Nanobody variants against an Algoriphagus HPt protein

Our target is an HPt domain-containing protein from Algoriphagus, or possibly one domain of it. The site we are looking at is mostly helical, with a short loop between helices.

Here is the target: METPSLHYLKELSCGNKLFEKKILKLLIEELPMEYNTYQQAIDSNNYFWASETVHRIKHKIAFFQMQNALNVTEKHELALRSGKLNFQEEFQDIVAKILKFLPERPE

And here is the starting nanobody: QVQLVETGGGLVQPGGSLRLSCTASGFTPDGYHDNWVRQAPGKGLEWLSGIEDIDGLISYADSVKGRFTISRDNAKNTLYLQMNSLQPDDTAVYFCARLVIDLPGGYLTAEKYWGQGTQVTVSS

Predicted complex (target, then binder):
């Protein structure tokens, strides 16, 4: 079972705790809003809007060291560009897992 | 073709001082988070100091606070580390590292670039 990790963010930050906190804060604040936007796009049958939102979420997923999740996310993005919902449940499960992993509010 | 080049290392006696330079070339005008990191013989990487891109906020590791000073000259594309009160455990290869955040269209991406390093040896 693939689980999220902050090891990539820590390696990228090279020990700079202020930078690490800045990126983590952006992830905590923006990912839930983007996921809500994705749900609105799906509910509106606007698959282009949904695919653009998935693309933004994909870049944030990249910080959690989840290669399988990135692959699934890319497939869902491409499916949406073709007007299809393939990989929707898998993508939703991935985002839910990451949101549960993240602290609810940064200090 | 981006490049970071460190200079200014050398041999110094305990209590001495050195100033390291890191010259950047090939980078586009973006926000940069510049850092000094060192690797002592047989040890892992140790972050020393950094300057943030936007407000110029500076931070130091506790091990070097008060002895080391980071600065940046944007006109010369050069990062500096002034090292005072050097001791034998400061012996290491010193690297500059540049973190670049690329936000085209609101995407959060980041890349890390390293120089090749400069040797600092503190020996009596």
């Amino acid at each position: 079972m693939e689980t999220p990790s902050l090891h990539y963010l820590k390696e990228l930050s090279c020990g700079n705790k202020l930078f690490e906190k800045k990126i983590l804060k952006l992830l905590i604040e923006e990912l839930p809003m983007e996921y809500n936007t994705y749900q609105q796009a799906i509910d509106s049958n606007n698959y282009f809007w949904a695919s653009e939102t998935v693309h933004r979420i994909k870049h944030k997923i990249a910080f959690f060291q989840m290669q399988n999740a990135l692959n699934v996310t890319e497939k869902h993005e491409l499916a949406l560009r073709s007007g299809k919902l393939n990989f929707q449940e898998e993508f939703q499960d991935i985002v839910a897992k990451i949101l549960k992993f993240l602290p609810e509010r940064p200090e | 073709q981006v490049q970071l080049v460190e200079t200014g290392g050398g041999l110094v006696q305990p209590g001495g001082s050195l100033r390291l330079s890191c010259t950047a070339s090939g980078f586009t005008p973006d926000g940069y988070h510049d850092n000094w990191v060192r690797q002592a013989p047989g040890k892992g990487l140790e972050w020393l100091s950094g300057i943030e891109d936007i407000d110029g906020l500076i931070s130091y590791a506790d091990s070097v606070k008060g002895r080391f000073t980071i600065s940046r000259d944007n006109a010369k594309n050069t990062l500096y580390l002034q090292m005072n009160s050097l001791q034998p455990d400061d012996t290491a290869v010193y690297f500059c590292a540049r973190l670049v955040i690329d936000l085209p269209g609101g995407y959060l991406t980041a890349e890390k670039y390293w120089g090749q390093g400069t040797q600092v040896t503190v020996s009596s």

All the structures and binding effects that follow are computed, so experiments might tell a different story.

At the start, the binder's Trp47 rests against the target loop of Cys14, Gly15 and Asn16, while CDR3 reaches across the helices. We compare each candidate with the working design, meaning the best one so far.

We begin with S59M and L108I. The binder's Ser59, in CDR2, grazes target Asn16 and Leu18, and its Leu108, in CDR3, sits against target Ile23, Leu26 and Phe63. The pair is disfavored by the calculation, and no reliable pose emerges. Isoleucine branches closer to the backbone and may fit that hydrophobic patch less well, but either mutation could be responsible.

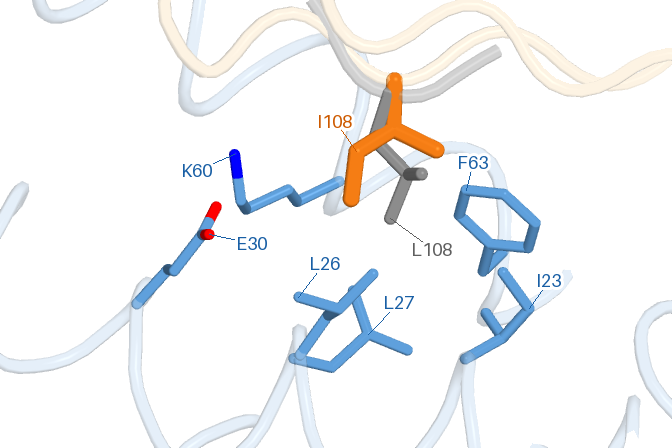
L108I is shown with target Ile23, Leu26 and Phe63, with the old side chain gray, the new one orange and target residues blue. Only one of the repeated predictions is pictured each time, with dashes for its possible hydrogen bonds; a bond that most other predictions lack is treated as absent in the text.

Next comes N35F, in CDR1, where the asparagine hydrogen-bonds to target Asn16. Predicted affinity is much lower, and the binder's placement is uncertain. Phenylalanine cannot make that bond, and its ring probably crowds the loop.

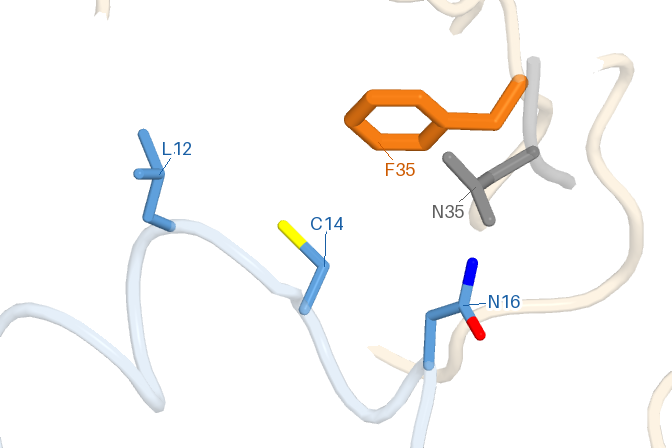
N35F appears beside target Leu12, Cys14 and Asn16.

Now take E52K with S59F, both in CDR2. The binder's Glu52 just reaches target Leu18, and the serine brushes Asn16 and Leu18. The modelled interaction gets far weaker. Without a dependable pose, we can only suspect the reversed charge, near a site that carries Lys22, or the added bulk.

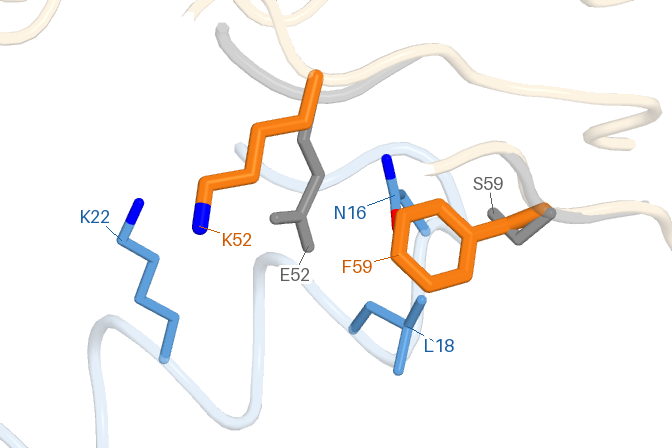
E52K and S59F are laid onto the working design's pose, near target Asn16, Leu18 and Lys22.

In CDR3, we try L99T and L108V. The first leucine contacts target Leu12 and Phe19, the second Ile23, Leu26 and Phe63. This candidate is expected to reduce affinity. Its contacts are unresolved, but both replacements are shorter and one is polar, so they plausibly cover less hydrophobic surface.

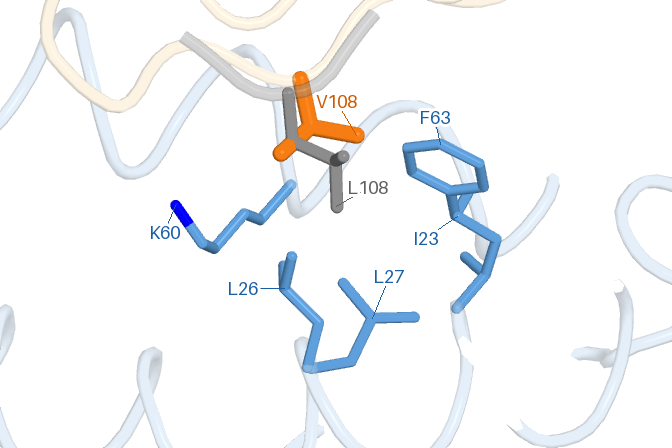
L108V is drawn among target Ile23, Leu26, Leu27 and Phe63.

What about E52L alone, at the binder glutamate that skims target Leu18? Predicted affinity is lower, again with no trustworthy pose. So light a contact does not explain the loss.

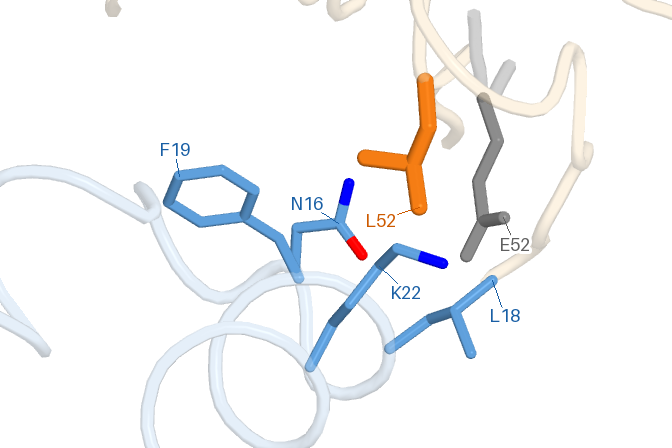
E52L is shown near target Asn16, Leu18, Phe19 and Lys22.

Another candidate combines S59F with Y107Q. The serine lies at the edge of target Asn16 and Leu18, while the CDR3 tyrosine leans on target His55, Arg56 and His59. The calculation strongly disfavors it and settles on no clear pose. Losing the broad aromatic face could be costly, although S59F has now appeared in two large losses and may share the blame.

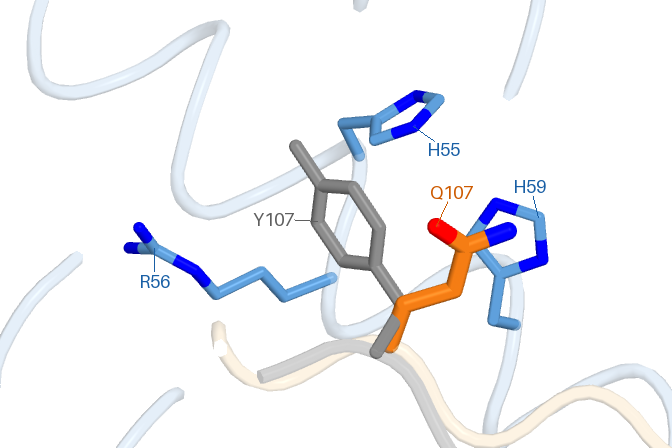
Y107Q appears with target His55, Arg56 and His59.

Staying in CDR3, consider G105N and Y107W. The glycine's backbone hydrogen-bonds to target Arg56, which the tyrosine also touches, along with His55 and His59. Together they are expected to hurt, and the new contacts are uncertain. The loop may need glycine's conformational freedom, or tryptophan may fit poorly.

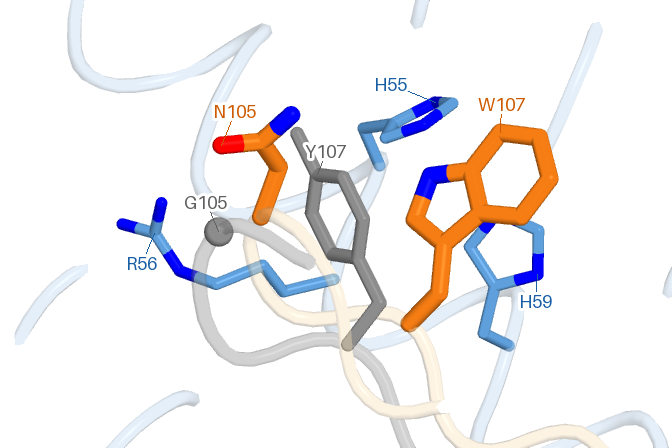
G105N and Y107W are drawn beside target His55, Arg56 and His59.

We turn to G31D in CDR1 and L103Y in CDR3, where neither original residue keeps a steady contact with the target. Predicted affinity is much higher. The new Asp31 forms a salt bridge with target Lys22, and the new Tyr103 lies against target Glu30 and hydrogen-bonds to it. Elsewhere, binder Leu99 picks up target Cys14, while binder Thr109 and Ala110 let go of target His59 and Leu12, respectively. Giving two charged target residues suitable partners probably explains the gain, though we cannot divide the credit. Both mutations enter the working design.

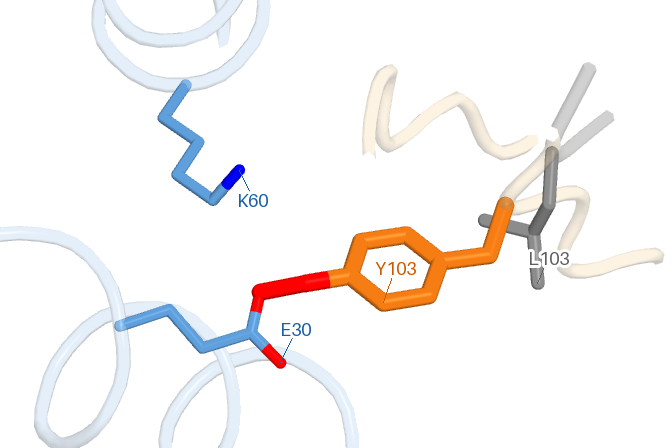
L103Y is shown with target Glu30 and Lys60.

On that background we make H33F and D55E. The CDR1 histidine touches target Phe19 and Lys22, and the CDR2 aspartate has no lasting contact. The modelled interaction gets stronger. Phe33 keeps the histidine's partners and adds target Leu18, while Glu55 still has no steady partner. A nonpolar ring on this largely hydrophobic surface is the likelier cause, but it is not tested alone. We carry both forward.

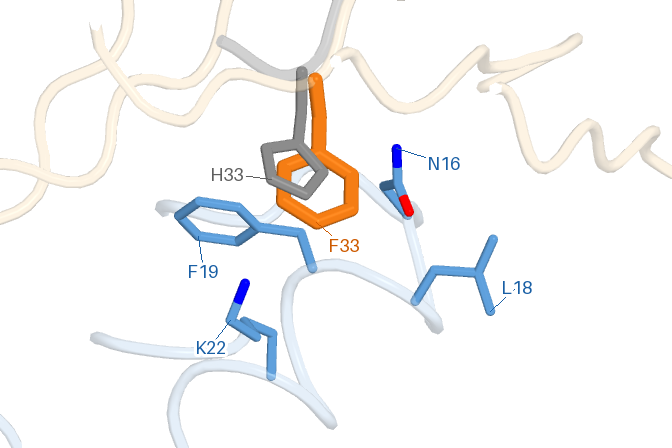
H33F appears among target Asn16, Leu18, Phe19 and Lys22.

K112W changes a CDR3 lysine that hydrogen-bonds to the backbone of target Glu11 and lies along Leu12 and Cys14. It is expected to reduce affinity, so the lysine stays. Tryptophan bonds to the Leu12 backbone instead and keeps Cys14, but gives up the packing against Leu12. Other contacts shift too: binder Glu52 gains a salt bridge to target Lys22, and binder Ala110 trades target Phe63 for Phe19. Perhaps the bulky ring nudges the binder into a poorer overall fit.

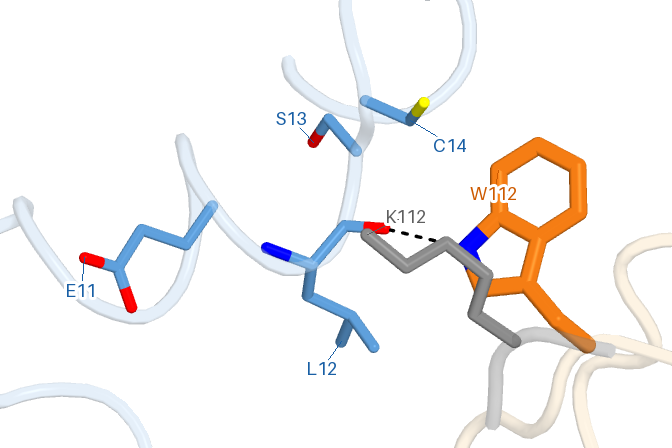
K112W is drawn with target Glu11, Leu12, Ser13 and Cys14.

With Y103N, we replace the tyrosine that both touches and hydrogen-bonds to target Glu30. This mutation is favored by the calculation and joins the working design. Asparagine keeps the hydrogen bond without the packing, and binder Leu108 gains a backbone hydrogen bond to target His59. It seems that a compact donor is enough for Glu30, and it may let CDR3 settle more comfortably.

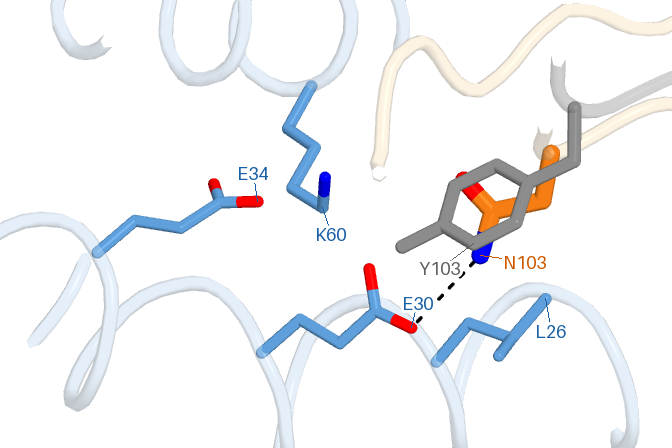
Y103N is shown near target Leu26, Glu30, Glu34 and Lys60.

Now we pair L57M with Y107W. The CDR2 leucine only grazes target Leu18, and the tyrosine still covers target His55, Arg56 and His59. Predicted affinity is lower. Methionine makes the same faint contact, while tryptophan keeps His55 and Arg56 but loses His59. That suggests tyrosine has the better shape, in line with the earlier tryptophan candidate, though neither isolates the mutation.

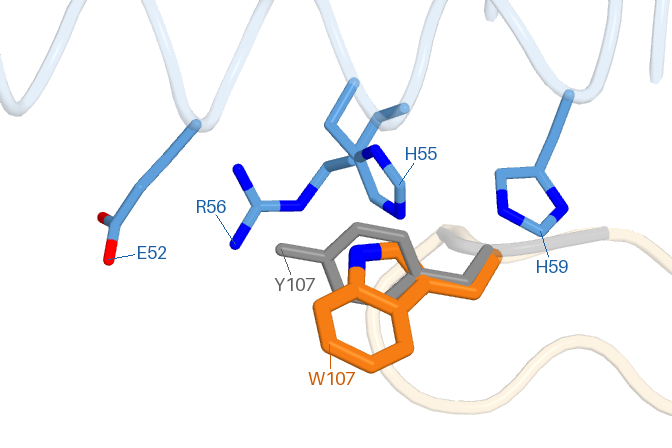
Y107W appears beside target Glu52, His55, Arg56 and His59.

Consider F33Y with E111M. The phenylalanine nestles against target Leu18, Phe19 and Lys22, and the CDR3 glutamate has a glancing contact with target Leu12. These are expected to hurt a great deal, and the pose becomes unreliable. The added hydroxyl might be buried without a partner, but we cannot rule out the methionine.

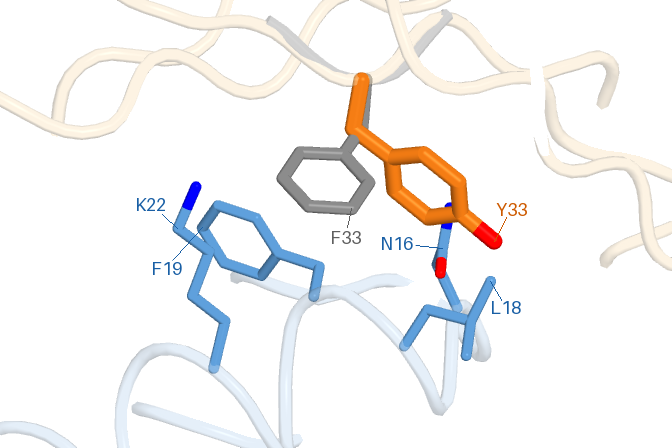
F33Y is laid onto the working design's pose, with target Asn16, Leu18, Phe19 and Lys22.

N35G takes us back to the asparagine that hydrogen-bonds to target Asn16. The modelled interaction gets weaker. Glycine makes no steady contact, and new contacts elsewhere, including binder Leu99 with target Asn16, apparently do not compensate. Since both a large ring and no side chain at all are disfavored, the hydrogen bond probably matters.

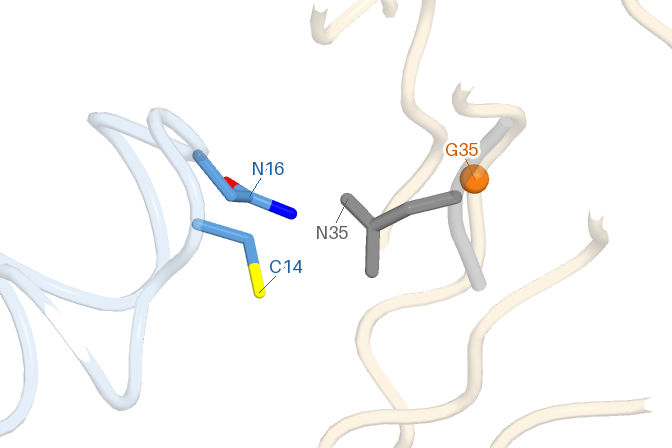
N35G is drawn next to target Cys14 and Asn16.

Then we have L99I and N103D. In the working design, the leucine rests on target Ser13 and Phe19, and the asparagine bonds to target Glu30. The calculation disfavors the pair. Isoleucine keeps both contacts and adds target Leu12, but aspartate puts a negative charge close to Glu30. Swapping a hydrogen bond for repulsion is the likely cost, although isoleucine may contribute.

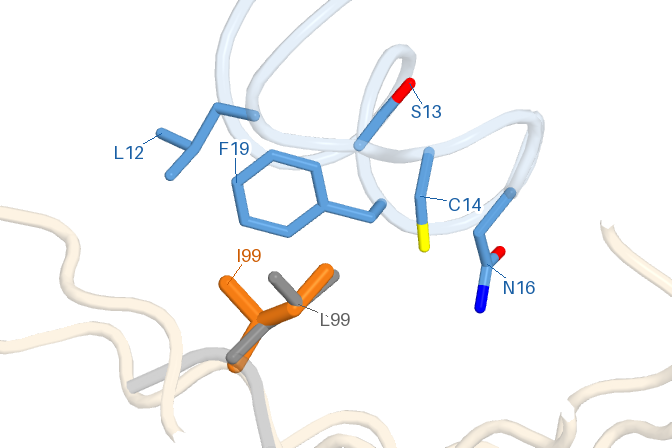
L99I is shown with target Leu12, Ser13 and Phe19.

Another pairing is G50E with L108A. The CDR2 glycine scarcely reaches target Asn16, while the leucine contacts target Leu26 and Phe63 and makes its backbone bond to His59. Here predicted affinity is far lower. Glu50 presses against target Asn16 and Leu18, and Ala108 retains only Leu26. Alanine is probably too short to span the hydrophobic patch, and fitting a charged side chain beside the target loop may add a penalty.

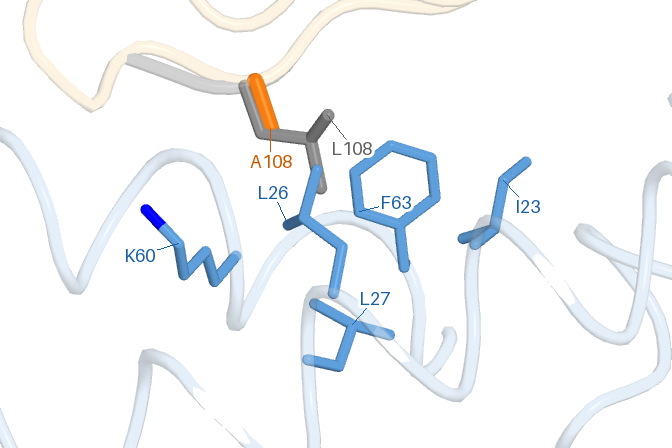
L108A appears among target Ile23, Leu26, Lys60 and Phe63.

On its own, L99M replaces the leucine lying against target Ser13 and Phe19. Predicted affinity is essentially unchanged, and we keep leucine. Methionine holds both contacts and also reaches target Cys14 and Asn16. The cost of ordering a more flexible side chain may offset that extra reach.

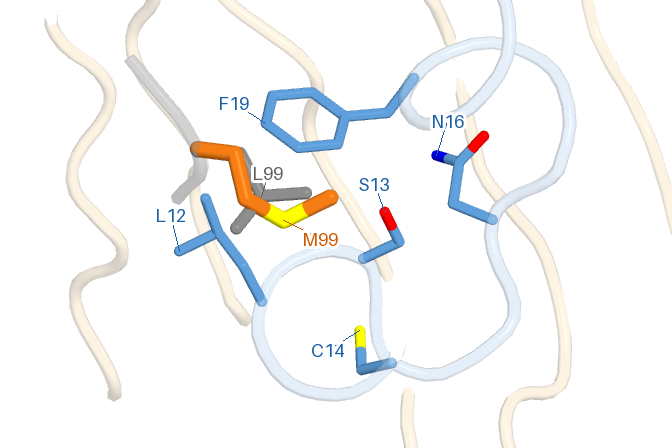
L99M is drawn with target Ser13, Cys14, Asn16 and Phe19.

The best design of the series therefore carries G31D, H33F, D55E and L103N. Its modelled interface is confident, and its predicted affinity is much higher than that of the start.

Here is its sequence: QVQLVETGGGLVQPGGSLRLSCTASGFTPDDYFDNWVRQAPGKGLEWLSGIEDIEGLISYADSVKGRFTISRDNAKNTLYLQMNSLQPDDTAVYFCARLVIDNPGGYLTAEKYWGQGTQVTVSS

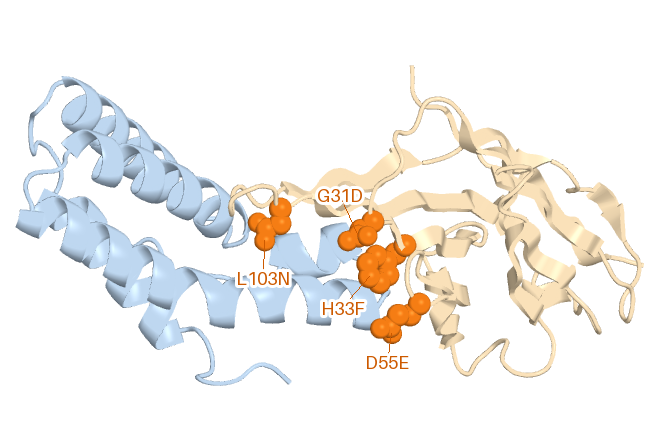
The whole final complex shows the target in pale blue and the binder in pale orange, with side chains that differ from the start as orange spheres.

So what does this target want from a binder? The predictions favor matched partners for its polar residues: an acidic side chain at binder position 31 for Lys22, asparagine at 35 for Asn16, and a small neutral hydrogen-bond donor at 103 for Glu30. They also favor nonpolar cover around target Phe19, from phenylalanine at binder position 33 and leucine or methionine at 99, with leucine at 108 spanning target Leu26 and Phe63. The preferred binder keeps Gly105 and Tyr107 by target Arg56, Lys112 by the backbone of target Glu11, and the unvaried Trp47 and Ile101 on the target's loop and adjoining helix.

The predictions argue against replacing binder Asn35, putting leucine at 52 or putting tryptophan at 112. With less certainty, because these mutations come in pairs, they also discourage shortening Leu108, replacing Tyr107, adding a hydroxyl at 33, adding bulk at 50 or 59, and placing a negative charge opposite target Glu30.